# Mutating a nanobody against a collagen-like protein from Aquimarina

The target, possibly a single domain of the full protein: MKKIFTLLCITTFMLTSCSNDDDTDFDTIGQSFEVDNVDFIGPEFAVNIPFPAGVEVFDADVVLVYRLEEVVNGNDVWEPLPTPLIILDSGGELTYRFNFTLNDVDILLDTPDIGLVGTNFTDNQVFRIVIVPSRFAQDSKIDFSDINAVQSALKLDF

The starting nanobody: QVQLVESGGGLVQAGGSLRLSCAVSGRTFGPSVMGWFRQAPGKEREFVATIRVRRDEPLYADSVKGRFTISRDTAKNMVFLQMNSLKIEDTALYYCAVGLVYLPSGLPEPELYDYWGQGTQVTVSS

The site centers on a target strand running from Gln31 to Val35 and the loop after it. It offers acidic side chains (Glu34, Asp36, Asp76), a positive Arg128, and hydrophobic surface that includes Phe33, Val35, Pro52 and Phe158. The nanobody's CDR1 lies by the target's Val35 and Asp36, CDR2 brings arginines to the acids, and CDR3 covers Phe33 and Phe158.

All structures and binding effects here are computed, not measured. Each step mutates the template, meaning the best nanobody so far, and is compared with it. Residues are numbered sequentially along each chain, without an antibody numbering scheme.

## Step 1: Ser105→Gly

Ser105, in CDR3, has no steady contact with the target. Is Ser105→Gly better, worse or a tie?

Prediction: A tie, so the template stays.

Glycine makes no steady contact either. The binder's Leu112 gains contact with target Pro52 and Ala53, while its Leu103 loses target Phe33. The serine side chain seems to contribute little.

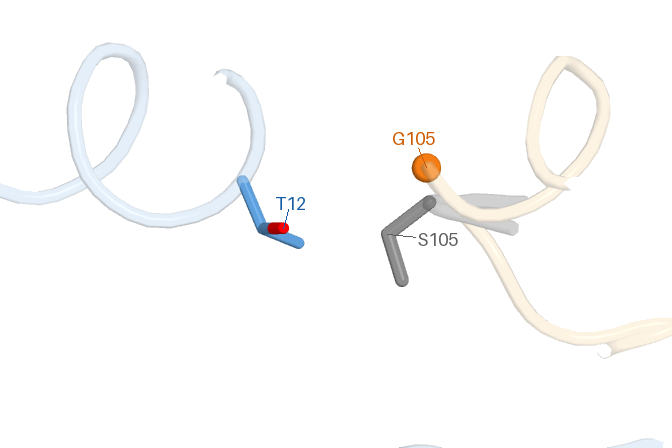
Ser105→Gly near target Thr12, with the old side chain in gray, the new in orange and target residues in blue. In every panel, a dashed line is a polar contact in that particular model; the text goes by what most predictions agree on, which may be fewer bonds.

## Step 2: Pro104→Ile

Pro104, in CDR3, rests against target Phe158. Does Pro104→Ile reduce binding?

Prediction: Yes, it reduces it sharply.

Isoleucine reaches target Arg128 and Asp157 as well as Phe158, but the pose shifts. The binder's Tyr102 loses target Phe158, and its Leu103 loses Phe33. Proline's ring restricts the backbone, which probably holds these neighbors in place.

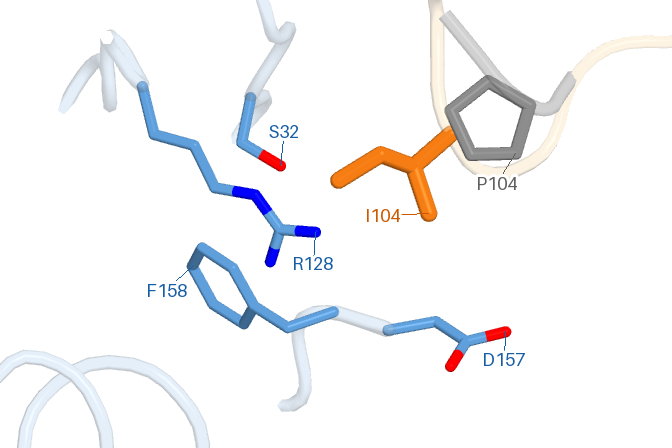
Pro104→Ile with target Ser32, Arg128, Asp157 and Phe158.

## Step 3: Phe29→Tyr

Phe29, in CDR1, sits against target Val35 and Val38. Does Phe29→Tyr give better affinity than the template has?

Prediction: Yes, better affinity. Tyr29 joins the template.

Tyrosine keeps both contacts and adds target Val47 and Ile49, while the binder's Gly30 gains a backbone hydrogen bond with target Asp36. The slightly longer aromatic side chain seems to fit this hydrophobic patch more fully.

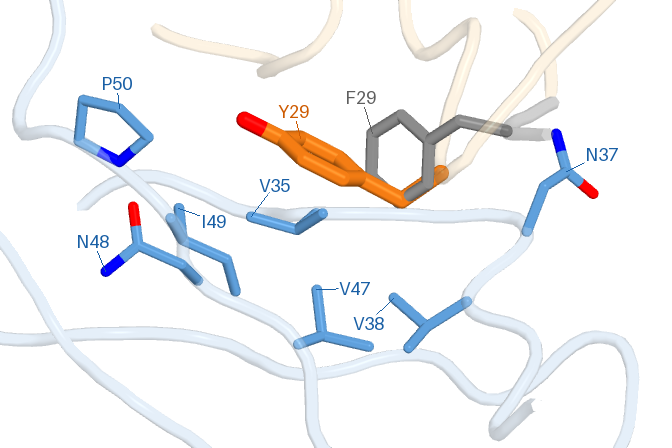
Phe29→Tyr among target Val35, Val38, Val47, Ile49 and their neighbors.

## Step 4: Ser32→Trp

The binder's Ser32, in CDR1, lies against target Asp36 and hydrogen-bonds to its backbone. Is Ser32→Trp better, worse or a tie?

Prediction: Much worse.

The variant has no reliable modelled pose, so its contacts are unknown. Tryptophan removes the hydroxyl and is probably too bulky so close to the target's backbone.

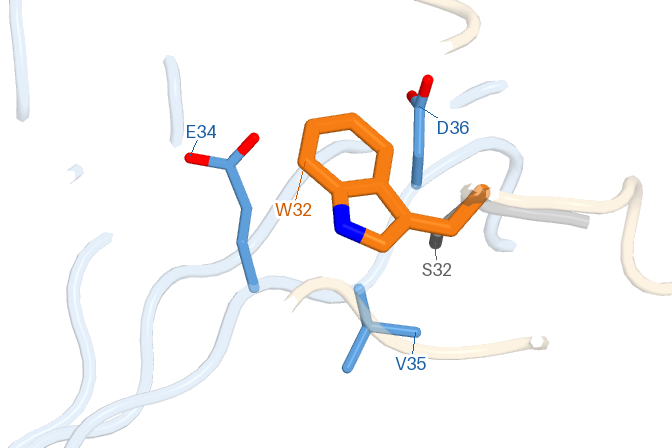
Ser32→Trp beside target Glu34, Val35 and Asp36.

## Step 5: Tyr102→Asn and Leu112→Met

In CDR3, Tyr102 shares a backbone hydrogen bond with target Glu34 and touches both Glu34 and Phe158. Leu112 only grazes target Pro52. Do Tyr102→Asn and Leu112→Met together reduce binding?

Prediction: Yes, by a large margin.

Asn102 keeps its Glu34 contacts but loses Phe158, and Met112 settles on target Ala53. The binder's Arg52 trades its salt bridge with target Glu34 for a hydrogen bond to the Phe158 backbone, and its Leu103 leaves target Val55. These losses may matter, but this step cannot divide the blame between the mutations.

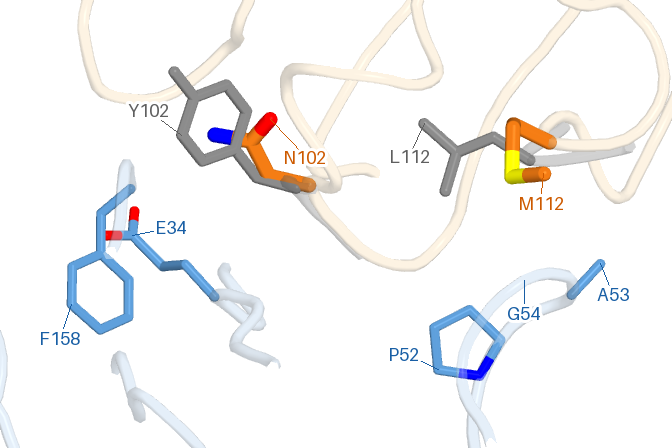
Tyr102→Asn and Leu112→Met with target Glu34, Pro52, Ala53, Gly54 and Phe158.

## Step 6: Leu112→Met

The template's Leu112 still just brushes target Pro52. Does Leu112→Met alone give better affinity?

Prediction: No, poorer affinity.

Methionine again meets target Ala53, but the binder's Leu103 loses target Val55 and its Gly30 loses the hydrogen bond with Asp36. The longer side chain may nudge the binder out of position. The drop is smaller than in step 5, suggesting that Asn102 adds to the cost there.

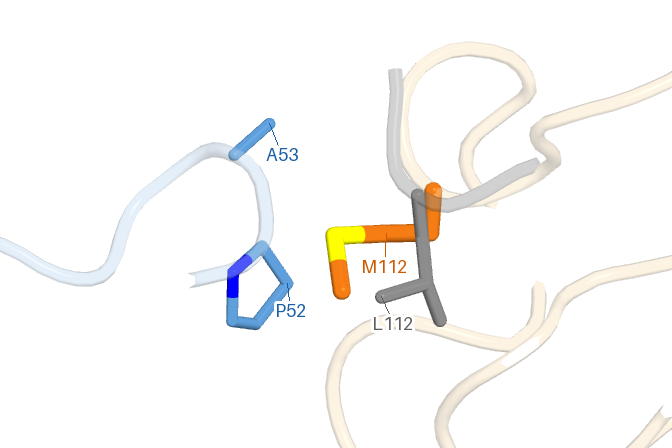
Leu112→Met beside target Pro52 and Ala53.

## Step 7: Leu100→Val

Leu100, in CDR3, makes only glancing contact with target Val35. Is Leu100→Val better, worse or a tie?

Prediction: Worse.

Valine skims target Glu34, Val35 and Asp36. The binder's Tyr29 loses target Val35 and Ile49, and its Pro104 loses Phe158. Leucine may support the surrounding loops in a way that the shorter, beta-branched valine cannot.

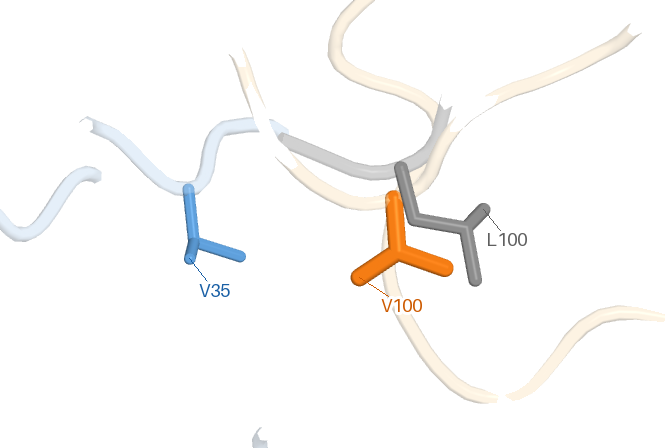
Leu100→Val near target Val35.

## Step 8: Arg52→Ser and Tyr102→Asn

Arg52, in CDR2, forms a salt bridge with target Glu34 but also sits near the like-charged Arg128. Tyr102 bonds to the Glu34 backbone and touches Glu34 and Phe158. Do Arg52→Ser and Tyr102→Asn together reduce binding?

Prediction: No, they increase it. Both join the template.

Ser52 has no steady target contact, while Asn102 keeps the backbone bond and touches Phe158. The binder's Pro104 gains target Asp157, and its Tyr29 loses Val38. Relieving repulsion from Arg128 may outweigh the lost salt bridge, especially as the binder's Arg54 also pairs with Glu34. Neither mutation is tested alone, so the credit belongs to the pair.

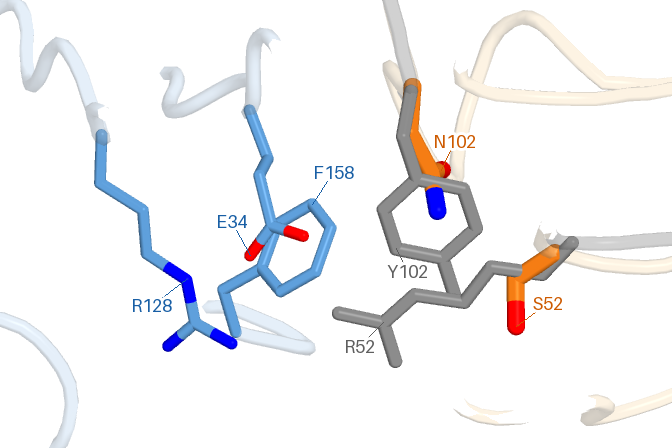
Arg52→Ser and Tyr102→Asn with target Glu34, Arg128 and Phe158.

## Step 9: Ser32→Tyr and Asn102→Asp

The binder's Ser32 hydrogen-bonds to the backbone of target Asp36, while Asn102 bonds to the Glu34 backbone and touches Phe158. Do Ser32→Tyr and Asn102→Asp give better affinity?

Prediction: No, far poorer affinity.

No dependable pose emerges. Tyrosine may crowd position 32, as tryptophan seems to, and aspartate would bring a negative charge close to target Glu34. Either or both could be responsible.

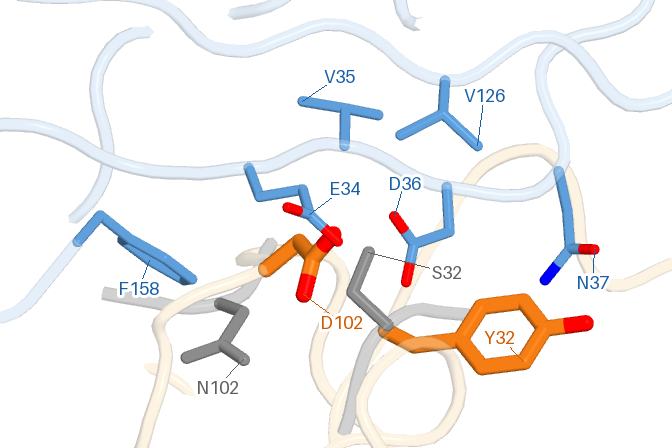
Ser32→Tyr and Asn102→Asp laid onto the template's pose, near target Glu34, Asp36 and Phe158.

## Step 10: Ser32→Asn and Arg54→Phe

The binder's Ser32 still holds target Asp36. Arg54, in CDR2, forms salt bridges with target Glu34 and Asp76 and lies against Asp36, Leu68 and Val126, close to Arg128. Is Ser32→Asn with Arg54→Phe better, worse or a tie?

Prediction: Much worse.

Here too the pose is uncertain. Phenylalanine cannot form salt bridges, and even asparagine may be too large to replace serine, but the two effects cannot be separated.

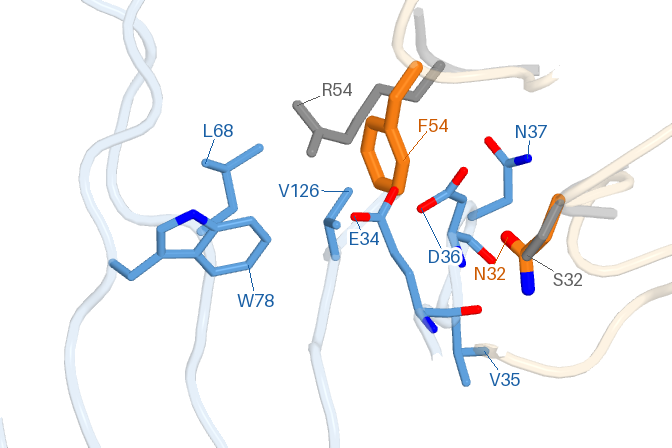
Ser32→Asn and Arg54→Phe laid onto the template's pose, near target Glu34, Asp36, Leu68 and Val126.

## Step 11: Gly99→Ala

Gly99, near the start of CDR3, makes no steady target contact. Does Gly99→Ala reduce binding?

Prediction: No, it increases it. Ala99 joins the template.

Alanine has no steady contact either, and the binder's Pro104 loses target Asp157, so the contacts do not explain the gain. One possibility is that replacing flexible glycine steadies the base of the loop.

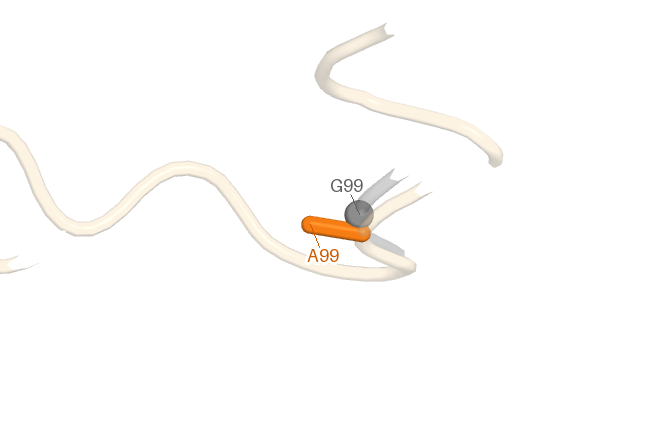
Gly99→Ala, with no target residue close enough to draw.

## Step 12: Thr28→Asp and Leu100→Phe

Thr28, in CDR1, has no steady target contact, and Leu100 grazes target Val35. Do Thr28→Asp and Leu100→Phe give better affinity?

Prediction: No, far poorer affinity.

Asp28 brushes target Asp39, and Phe100 brushes Glu34 and Val35. The binder's Leu103 loses target Gly54, while its Pro104 regains Asp157. Repulsion between Asp28 and Asp39, or a ring that fits poorly in leucine's place, could explain the drop, though neither is isolated.

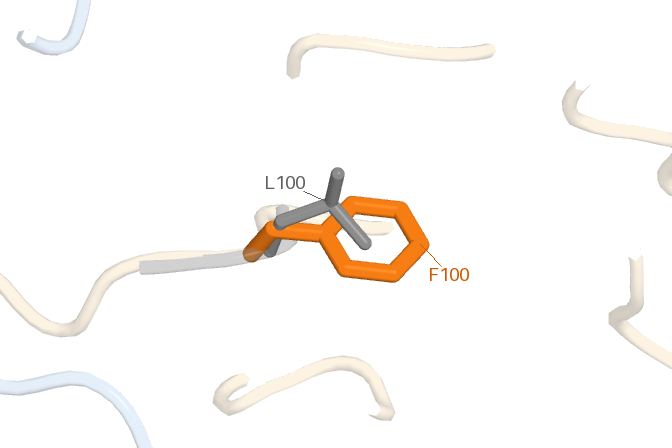
Leu100→Phe, with no target residue close enough to draw.

## Step 13: Ser105→Glu

Ser105 remains without a steady target contact. Is Ser105→Glu better, worse or a tie?

Prediction: Much worse.

Glutamate only skims target Lys3 and Leu7, and CDR3's contacts reshuffle. Pro104 gains target Ser32 and Asp157, and Leu112 gains Ala53, but Val101, Asn102 and Leu103 lose target Val35, Phe158 and Gly54, respectively. Since glycine is tolerated in step 1, the added bulk or charge is a likelier cause than the missing hydroxyl.

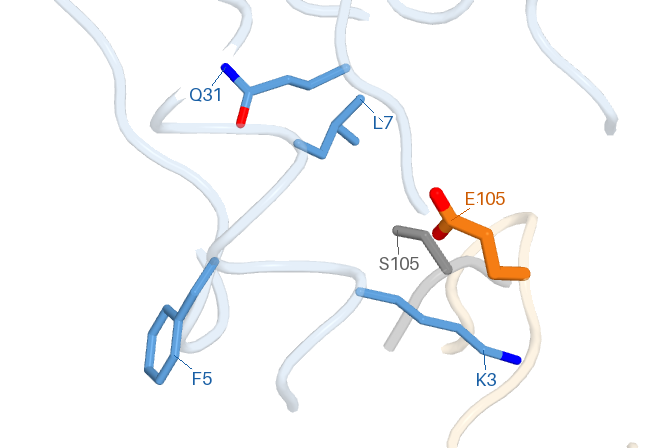
Ser105→Glu with target Lys3, Phe5, Leu7 and Gln31.

## Step 14: Leu112→Ile

Leu112 now lightly touches target Pro52 and Ala53. Does Leu112→Ile reduce binding?

Prediction: No, binding holds about level. The template keeps leucine.

Isoleucine rests on Ala53. The binder's Leu103 exchanges target Gly54 for Pro52, and its Pro104 picks up Asp157. This edge position seems to accept a compact, branched side chain more readily than methionine.

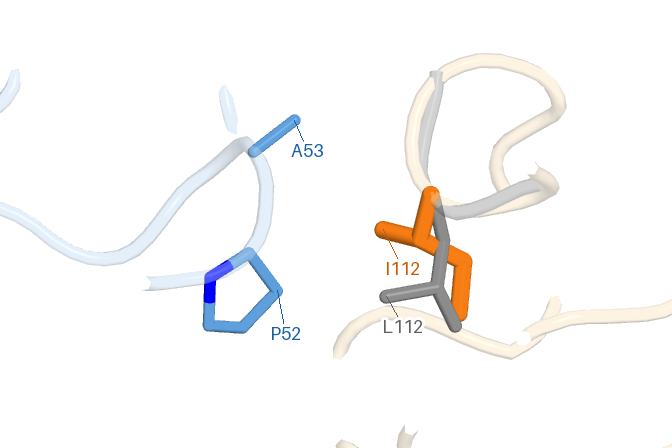
Leu112→Ile beside target Pro52 and Ala53.

## Step 15: Asn102→Phe

Asn102 shares a backbone hydrogen bond with target Glu34 and touches Phe158. Does Asn102→Phe give better affinity?

Prediction: No, poorer affinity.

Phenylalanine keeps both interactions and also lies against Glu34, while the binder's Leu103 loses target Gly54. A nonpolar ring may be a poor neighbor for that acid. Yet asparagine appears to do worse than tyrosine in step 5, where the binder still has Arg52, so the preference probably depends on the surroundings.

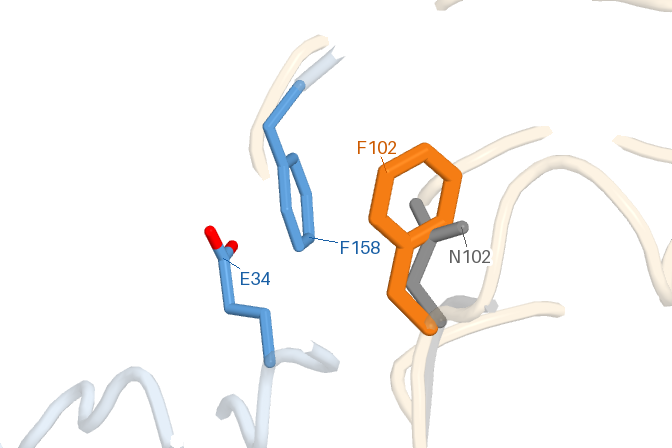
Asn102→Phe with target Glu34 and Phe158, the old binder laid onto the new pose.

## Step 16: Pro31→Gly

Pro31, in CDR1, makes a backbone hydrogen bond to target Asn37. Is Pro31→Gly better, worse or a tie?

Prediction: Much worse.

The variant has no trustworthy pose. Glycine could in principle make the same bond, so the likelier loss is rigidity: following the binder's Gly30, a second glycine may leave CDR1 too floppy.

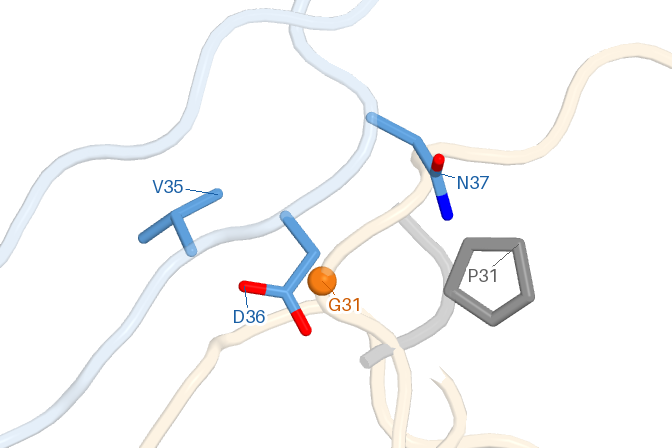
Pro31→Gly laid onto the template's pose, beside target Val35, Asp36 and Asn37.

## The resulting design

The best design carries Phe29→Tyr, Arg52→Ser, Gly99→Ala and Tyr102→Asn. It is predicted to bind far better than the starting nanobody, with a confidently modelled interface.

Its sequence: QVQLVESGGGLVQAGGSLRLSCAVSGRTYGPSVMGWFRQAPGKEREFVATISVRRDEPLYADSVKGRFTISRDTAKNMVFLQMNSLKIEDTALYYCAVALVNLPSGLPEPELYDYWGQGTQVTVSS

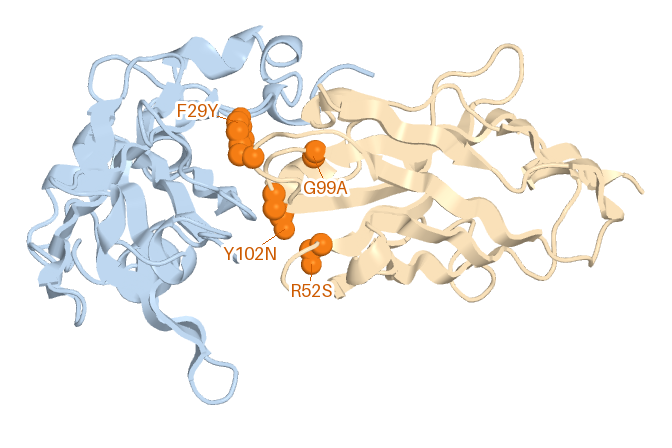
The final complex, with the target in pale blue, the binder in pale orange and the side chains that differ from the start as orange spheres.

## What this target wants

In CDR1, the predictions favor tyrosine at 29 against target Val35, Val47 and Ile49. They also favor rigid Pro31 and small, hydrogen-bonding Ser32, which work with Gly30 to hold target Asp36 and Asn37.

The modelled salt bridges come from binder arginines: Arg27 with target Asp39, Arg54 with Glu34 and Asp76, and Arg55 with Asp76. More positive charge is not automatically better near target Arg128, since serine at 52 with asparagine at 102 is favored over the original arginine and tyrosine.

In CDR3, hydrophobic Val101 and Leu103 cover target Phe33 and nearby residues, Asn102 bonds to the Glu34 backbone, and Pro104 rests on Phe158. Around that core, the predictions favor alanine at 99, leucine at 100, a small residue at 105, and leucine or isoleucine at 112.

They argue against replacing either proline, enlarging position 32, or using glutamate at 105 or methionine at 112. New acids near the target's own also look risky, though that evidence comes only from paired mutations. Across these models, a new contact is often not worth disturbing the loops that already fit.